# Side-chain replacements in a minibinder against ClpS

A tryptophan on one helix of the target marked the binding site, with two phenylalanines and an aspartate nearby. The target was the ATP-dependent Clp protease adapter protein ClpS from Synechocystis sp., and the binder was a 74-residue minibinder that faced it with two helices.

Target sequence: MISNAATSTPDRLTSTVRKTYPNFKVIVLNDDFNTFQHVSDCLLKYIPGMTGDRAWELTNQVHFDGLAIVWVGPQEQAELYHQQLRREGLTMAPLEKA

Starting binder: SSLEEEAEELKNEIFETKMMRLDTKFREKKATEEQKAENKRLFKEVNDMIKDGASAEELEAKLKEIEELLAKVQ

Structure prediction before any mutation:
Amino acid sequence: MISNAATSTPDRLTSTVRKTYPNFKVIVLNDDFNTFQHVSDCLLKYIPGMTGDRAWELTNQVHFDGLAIVWVGPQEQAELYHQQLRREGLTMAPLEKA
Amino acid sequence: SSLEEEAEELKNEIFETKMMRLDTKFREKKATEEQKAENKRLFKEVNDMIKDGASAEELEAKLKEIEELLAKVQ
């Protein structure tokens, strides 16, 4: 007889685990259209806390590794940044859970 | 010091800006696959040098290699 664990919620989960919401990765992909300048400028404009050095590093990662994770965080913010970067013409992977 | 950190950040910004200009010029040309690979290698070297704190003199020497490549690309 298999007991269905769904009939009870272990107290350990409610008492010991903080409720976590999945984070999402915002991922820029390499393409043949966008210059380093444009990719870097977009990251500086839309990604909070972005610095010139970090934007440069991520832009190079897109070029050399084919993709870069440019932001990780809550779903609503990830969707916003993904949309904003896509509207600037950057090639974007679908949002992924982190 | 704060002044030394500011100087290093300014140096990095200057060279990153130069690299962006070179990237734009390179993309305007018809590079062979070999020239694209060489440009990619040189760009990576400059980026590594910046991360390692290379002097402006060292960075300028490496950028000159990129400029020489660019001059050969049709």
């Amino acid at each position: 007889m298999i007991s269905n664990a769904a009939t009870s919620t272990p107290d350990r989960l409610t008492s010991t685990v903080r409720k976590t919401y999945p984070n999402f990765k915002v991922i820029v992909l390499n393409d043949d259209f966008n210059t380093f300048q444009h990719v870097s400028d977009c990251l500086l404009k839309y990604i909070p806390g972005m610095t010139g050095d970090r934007a440069w590093e991520l832009t190079n990662q897109v070029h050399f590794d084919g993709l870069a994770i440019v932001w990780v965080g809550p779903q609503e913010q990830a969707e916003l940044y993904h949309q904003q970067l896509r509207r600037e013409g950057l090639t974007m992977a679908p949002l992924e859970k982190a | 010091s704060s002044l030394e950190e500011e100087a290093e950040e300014l140096k990095n910004e200057i060279f990153e800006t130069k690299m962006m200009r070179l990237d734009t010029k390179f993309r305007e040309k018809k590079a062979t696959e070999e020239q694209k690979a060489e440009n990619k290698r040189l760009f990576k070297e400059v980026n590594d040098m910046i991360k390692d704190g290379a002097s402006a003199e060292e960075l300028e020497a490496k950028l000159k290699e990129i400029e020489e490549l660019l001059a050969k690309v049709q």

The structures were modeled rather than measured, so every effect on binding should be read as a prediction. Each variant was built on and compared with the baseline, the best design up to that point, and all replacements were in the binder.

## Glu16Lys, Met19Leu and Arg27Lys

On binder helix 1, Glu16 and Met19 lay against the target's Trp56, with Glu16 near the like-charged Asp53, while Arg27 touched target Thr35. Together, the replacements were predicted to boost binding greatly, and this variant became the baseline.

Lys16 formed a salt bridge with Asp53, and both it and Leu19 touched Trp56. Lys27 kept Thr35 and hydrogen-bonded to the backbone of target Asn34. Elsewhere, binder Thr24 reached Thr35 and binder Lys36 paired with target Asp32. Turning repulsion into attraction plausibly helped, although no replacement could be credited alone.

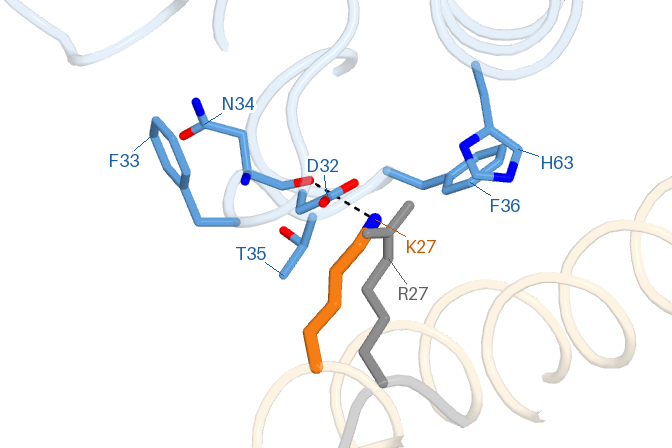
Arg27Lys, with the old side chain in gray, the new one in orange and target residues, including Asn34 and Thr35, in blue. Only one of the repeated predictions is pictured each time, with dashes for its possible hydrogen bonds; the description keeps to bonds found in a majority of the models.

## Phe43Met

Phe43, on binder helix 2, rested against the target's Phe36 and Phe64. Methionine here made a poorer predicted binder and was not kept. It reached both rings, but binder Leu19 lost touch with target Trp56. A flexible chain may have supported this aromatic patch less firmly.

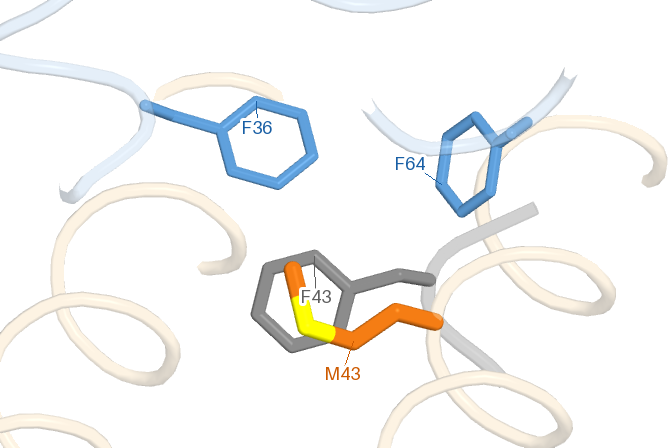
Phe43Met beside target Phe36 and Phe64.

## Lys40Gln

Lys40 on helix 2 leaned on the target's His63 and Phe64. Glutamine was probably harmful to predicted binding, so lysine stayed. The amide hydrogen-bonded to the His63 backbone, but binder Phe43 came away from Phe64, and the lost packing may have outweighed the new bond.

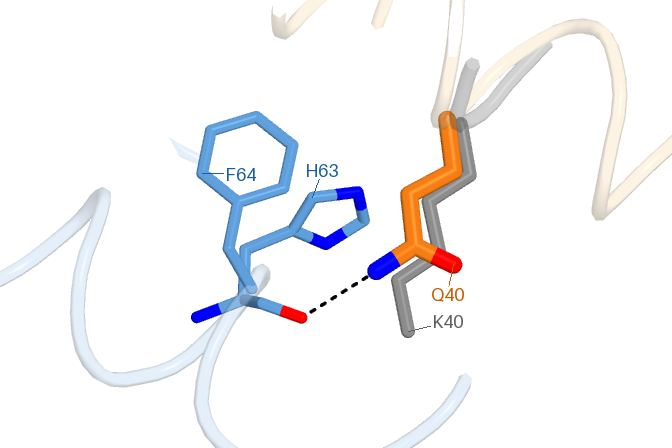
Lys40Gln with target His63 and Phe64.

## Thr24Ile

Thr24 on helix 1 touched Thr35 in a target loop. The replacement was predicted to be harmless but brought no gain, and the baseline stood. Isoleucine made the same contact, suggesting that the threonine hydroxyl mattered little. An added salt bridge between binder Lys51 and target Glu57 gave no evident benefit.

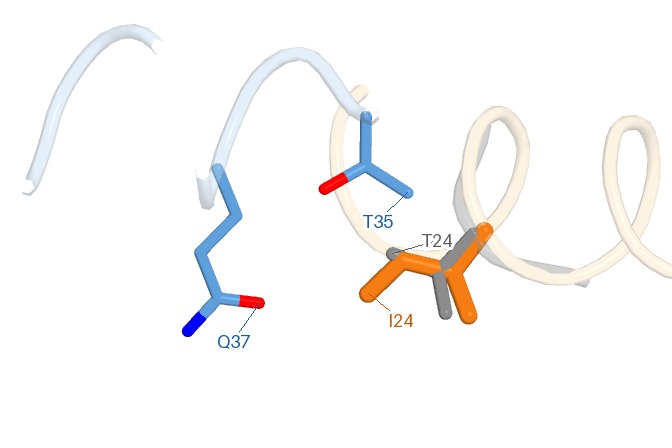
Thr24Ile near target Thr35 and Gln37.

## Met20Asp

From helix 1, Met20 reached among the target's Phe36, Gln37 and Trp56. Aspartate was predicted to diminish binding severely and was dropped. It hydrogen-bonded to the backbone of Phe36 and Gln37 but lost Trp56. The binder shifted, breaking the bond from its Asp23 to the Phe36 backbone. A short, charged group was probably costly to bury among aromatic rings.

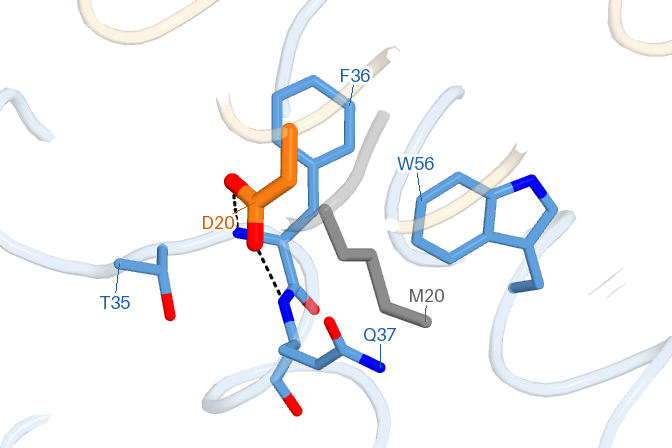
Met20Asp among target Thr35, Phe36, Gln37 and Trp56.

## Lys16Arg

Lys16 paired with the target's Asp53 while lying along Trp56. The arginine variant was a poorer predicted binder, so lysine remained. Both interactions survived, leaving the result without a clear explanation, though binder Glu9 now sat near Asp53 and may have added repulsion.

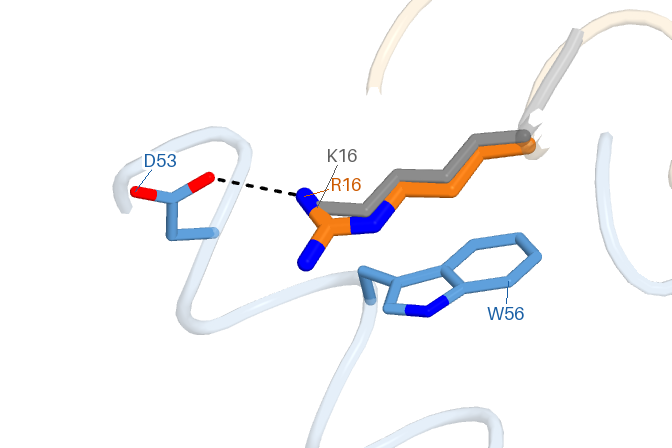
Lys16Arg beside target Asp53 and Trp56.

## Lys16Tyr, Leu19Tyr and Phe43Val

Lys16 and Leu19 both touched target Trp56, Lys16 also paired with Asp53, and Phe43 met target Phe36 and Phe64. The combination was predicted to be very harmful and was discarded. The binder could no longer be placed reliably. Losing the positive charge and crowding Trp56 with two rings were possible causes, inseparable here from the change at position 43.

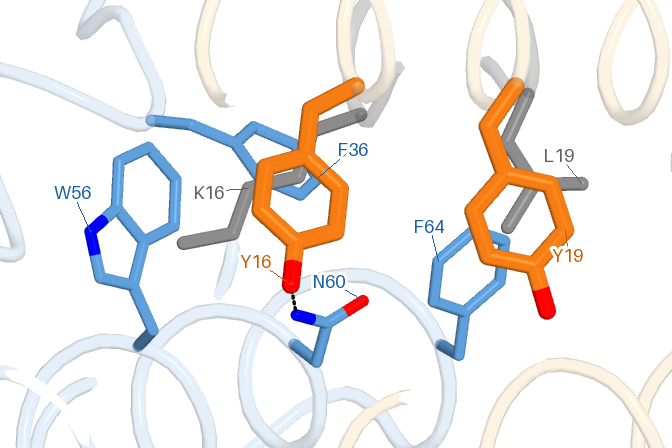
Lys16Tyr and Leu19Tyr, with the old binder laid onto the new pose, near target Phe36, Trp56, Asn60 and Phe64.

## Met20Leu

Met20 occupied the space bordered by target Phe36, Gln37 and Trp56. Leucine probably made a poorer predicted binder and was not adopted. It touched the same residues, while binder Lys27 moved its packing from target Asn34 and Thr35 to Asp32. The branched chain may have fitted less comfortably than slender methionine, despite their similar hydrophobicity.

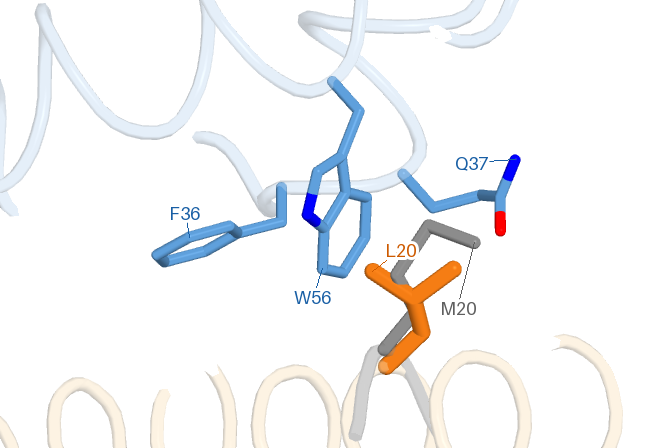
Met20Leu among target Phe36, Gln37 and Trp56.

## Glu13Gln, Lys16Arg and Phe43Met

Glu13 on helix 1 sat near the like-charged target Asp53, Lys16 engaged Asp53 and Trp56, and Phe43 spanned target Phe36 and Phe64. This variant was a far poorer predicted binder, leaving the baseline in place.

Gln13 made no lasting contact, Arg16 kept the lysine's partners, and Met43 lost Phe64. The salt bridge from binder Lys36 to target Asp32 also disappeared. Lys16Arg and Phe43Met had each been unfavorable alone, so their costs may have accumulated; the role of Gln13 remained unknown.

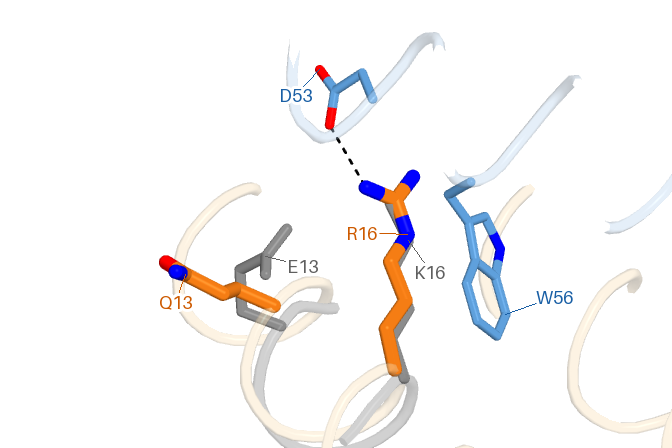
Lys16Arg and Glu13Gln with target Asp53 and Trp56.

## Lys40Met

The long chain of Lys40 ran past target His63 and Phe64. Methionine was predicted, with some doubt, to diminish binding and was set aside. It retained Phe64 but not His63, hinting that a nonpolar chain of similar length could not fully stand in for lysine.

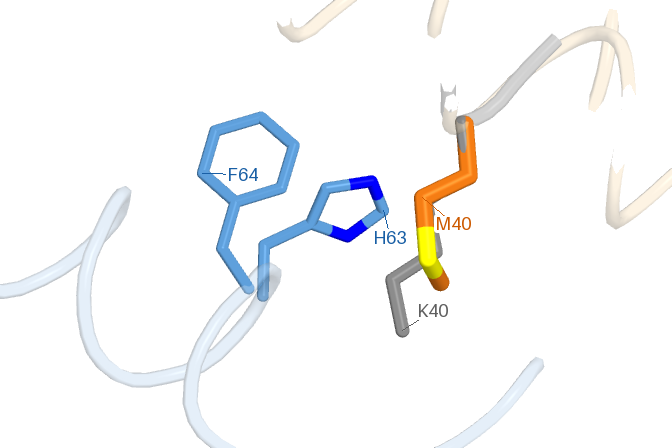
Lys40Met next to target His63 and Phe64.

## Lys40Trp

Tryptophan next replaced the same lysine beside target His63 and Phe64. The result was probably a poorer predicted binder, and Lys40 stayed. Trp40 touched both residues and added a hydrogen bond to the His63 backbone, so the contacts did not explain the outcome.

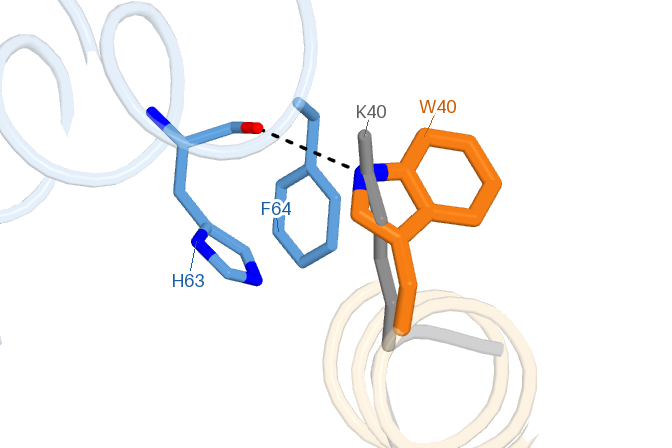
Lys40Trp alongside target His63 and Phe64.

## Lys16Ile

Lys16 offered its charge to target Asp53 and its hydrocarbon stem to Trp56. Isoleucine was predicted to be harmful and was not kept. It preserved the Trp56 contact but could form no salt bridge, and binder Lys36 also lost its pairing with target Asp32. Taken with the arginine result, this suggested that both lysine's charge and its shape mattered.

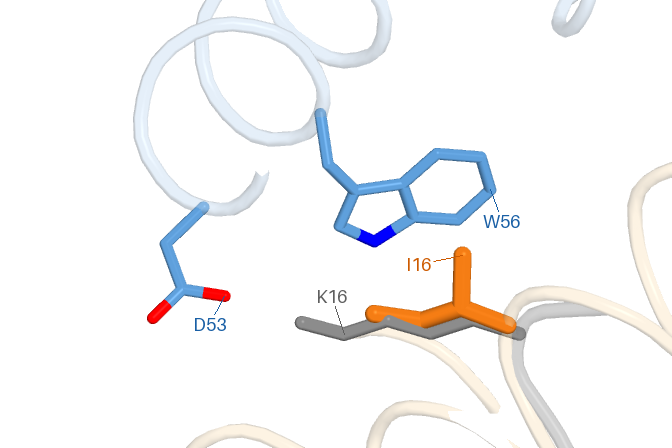
Lys16Ile near target Asp53 and Trp56.

## Asn47Val

In the baseline, Asn47 on helix 2 hydrogen-bonded to the target's Asn60. Valine was predicted to boost binding and was carried forward. It gave up that bond and nestled against target Trp56, Asn60 and Phe64. Covering this largely aromatic surface was probably worth more than a polar interaction that water could also supply.

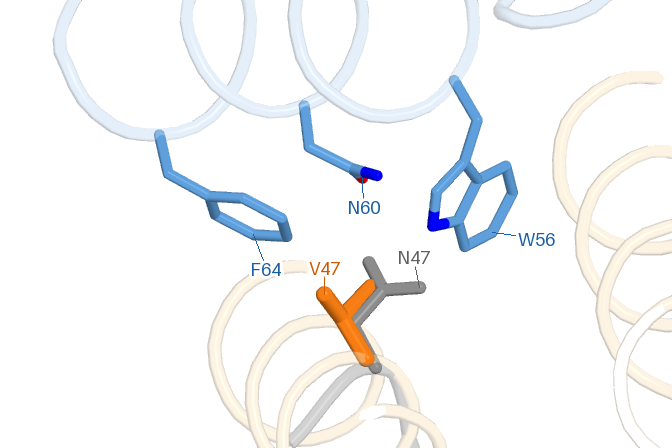
Asn47Val with target Trp56, Asn60 and Phe64.

## Val47Tyr

The new Val47 contacted target Trp56, Asn60 and Phe64. Tyrosine left predicted binding about the same, so valine stayed. The ring kept those partners and hydrogen-bonded to target Glu57, while binder Phe43 lost Phe64. Gains and losses may have balanced at a position with room for a larger side chain.

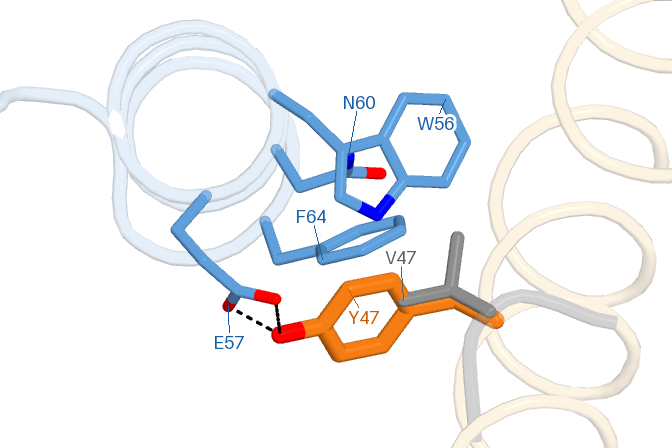
Val47Tyr among target Trp56, Glu57, Asn60 and Phe64.

## Phe43Ile

The ring of Phe43 met those of target Phe36 and Phe64. Isoleucine was predicted to be slightly helpful and entered the baseline. It touched both rings, although binder Val47 no longer reached Phe64. Since methionine had touched them too, the advantage may have come from isoleucine's stiffer, more compact shape.

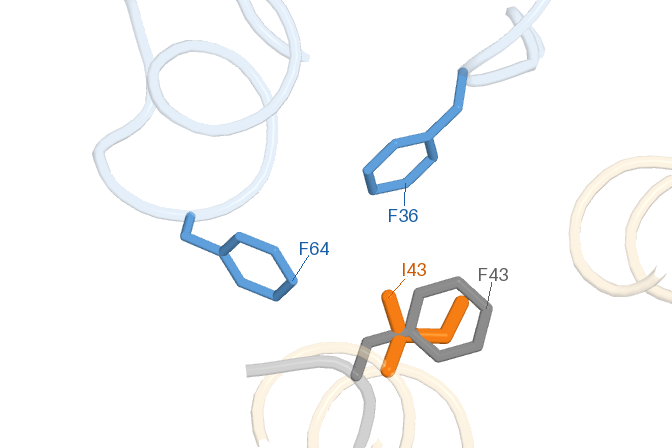
Phe43Ile beside target Phe36 and Phe64.

## Thr24Ile, Lys25Arg and Lys44Glu

On helix 1, Thr24 touched target Thr35 and Lys25 had no stable partner; on helix 2, Lys44 lay against target Phe64. These replacements were predicted to diminish binding sharply, and none was retained.

Ile24 touched target Thr35 and Gln37, Arg25 stayed unengaged, and Glu44 still met Phe64, so the contacts offered little explanation. Thr24Ile had been neutral on an earlier baseline, making the charge reversal at position 44 a plausible but unproven cause.

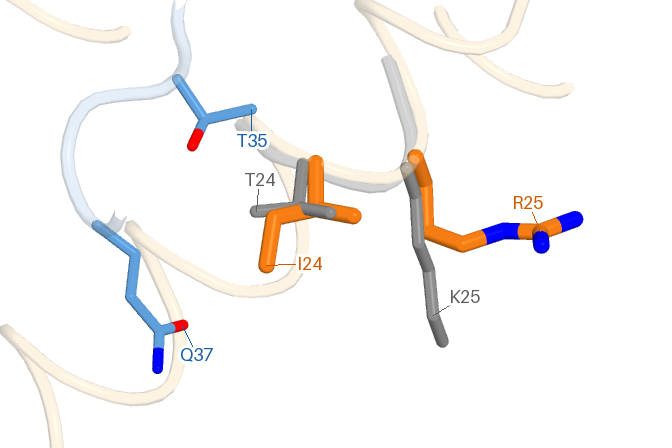
Thr24Ile and Lys25Arg with target Thr35 and Gln37.

## Glu13His, Ile43Gln and Lys44Val

Glu13 lay near target Asp53, Ile43 covered target Phe36 and Phe64, and Lys44 also touched Phe64. A much poorer predicted binder resulted, and the baseline held. No dependable binding arrangement emerged. A polar amide may have suited the phenylalanines badly, but its effect was not isolated.

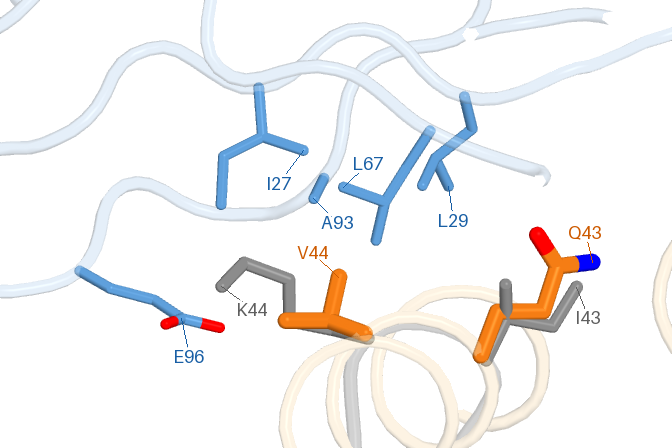
Lys44Val and Ile43Gln, with the old binder overlaid on the new pose, near target Ile27, Leu29 and Leu67.

## Lys36Arg

In this baseline, Lys36 on binder helix 2 only grazed the target's Asp32. The replacement was predicted to be neutral and was not carried forward. Arginine made no persistent contact, which suggested that this position now contributed little.

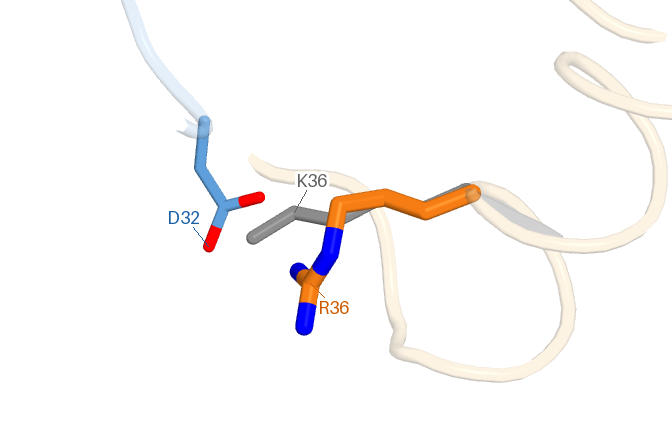
Lys36Arg and target Asp32.

## Lys16Leu, Asp23Val and Lys44Trp

Lys16 engaged target Asp53 and Trp56, Asp23 on helix 1 touched target Phe36 and hydrogen-bonded to its backbone, and Lys44 rested on target Phe64. The set was predicted to be highly harmful and was rejected. The binder's placement became too uncertain to assign contacts. Leucine and valine could not supply the salt bridge and side-chain hydrogen bond that may have oriented helix 1, though the bulky tryptophan could also have contributed.

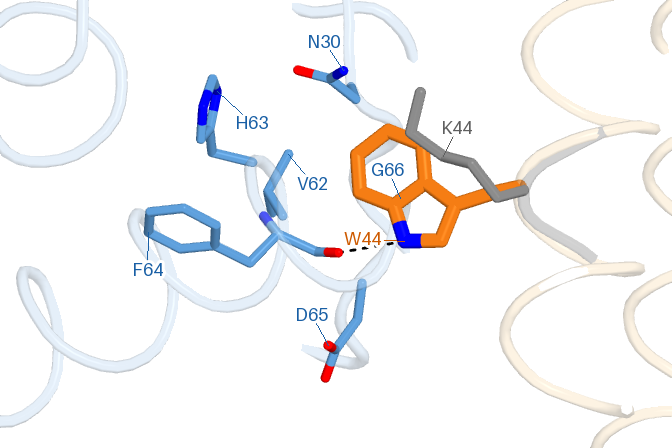
Lys44Trp, with the old binder superimposed on the new pose, near target His63, Phe64 and Asp65.

## The final design and what ClpS favored

The best design carried Glu16Lys, Met19Leu, Arg27Lys, Phe43Ile and Asn47Val. It was a far better predicted binder than the start, with a confidently modeled interface.

Final binder: SSLEEEAEELKNEIFKTKLMRLDTKFKEKKATEEQKAENKRLIKEVVDMIKDGASAEELEAKLKEIEELLAKVQ

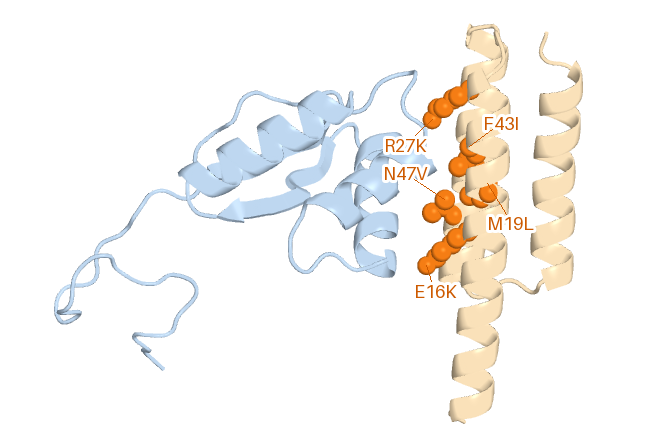
The final complex, with the target in pale blue, the binder in pale orange and side chains that differ from the start as orange spheres.

The predictions favored well-fitted nonpolar cover for the target's Phe36, Trp56 and Phe64. On the binder, that meant methionine at position 20, isoleucine or nearly as well phenylalanine at 43, and valine or tyrosine at 47. Around this core they favored lysine at 16, able to lie on Trp56 while pairing with target Asp53, and more tentatively lysine at 40. The best design also kept binder Asp23 and Lys27 bonded to the target backbone and Lys44 against Phe64, though none of these was tested alone. Binder positions 24 and 36 tolerated the replacements tried singly.

The predictions argued against aspartate at binder position 20, methionine at 43, and either arginine or isoleucine at 16. They also disfavored combined replacements that removed the salt bridge to Asp53 or put a polar group against the phenylalanines. Overall, they rewarded matching shape and charge more consistently than added hydrogen bonds.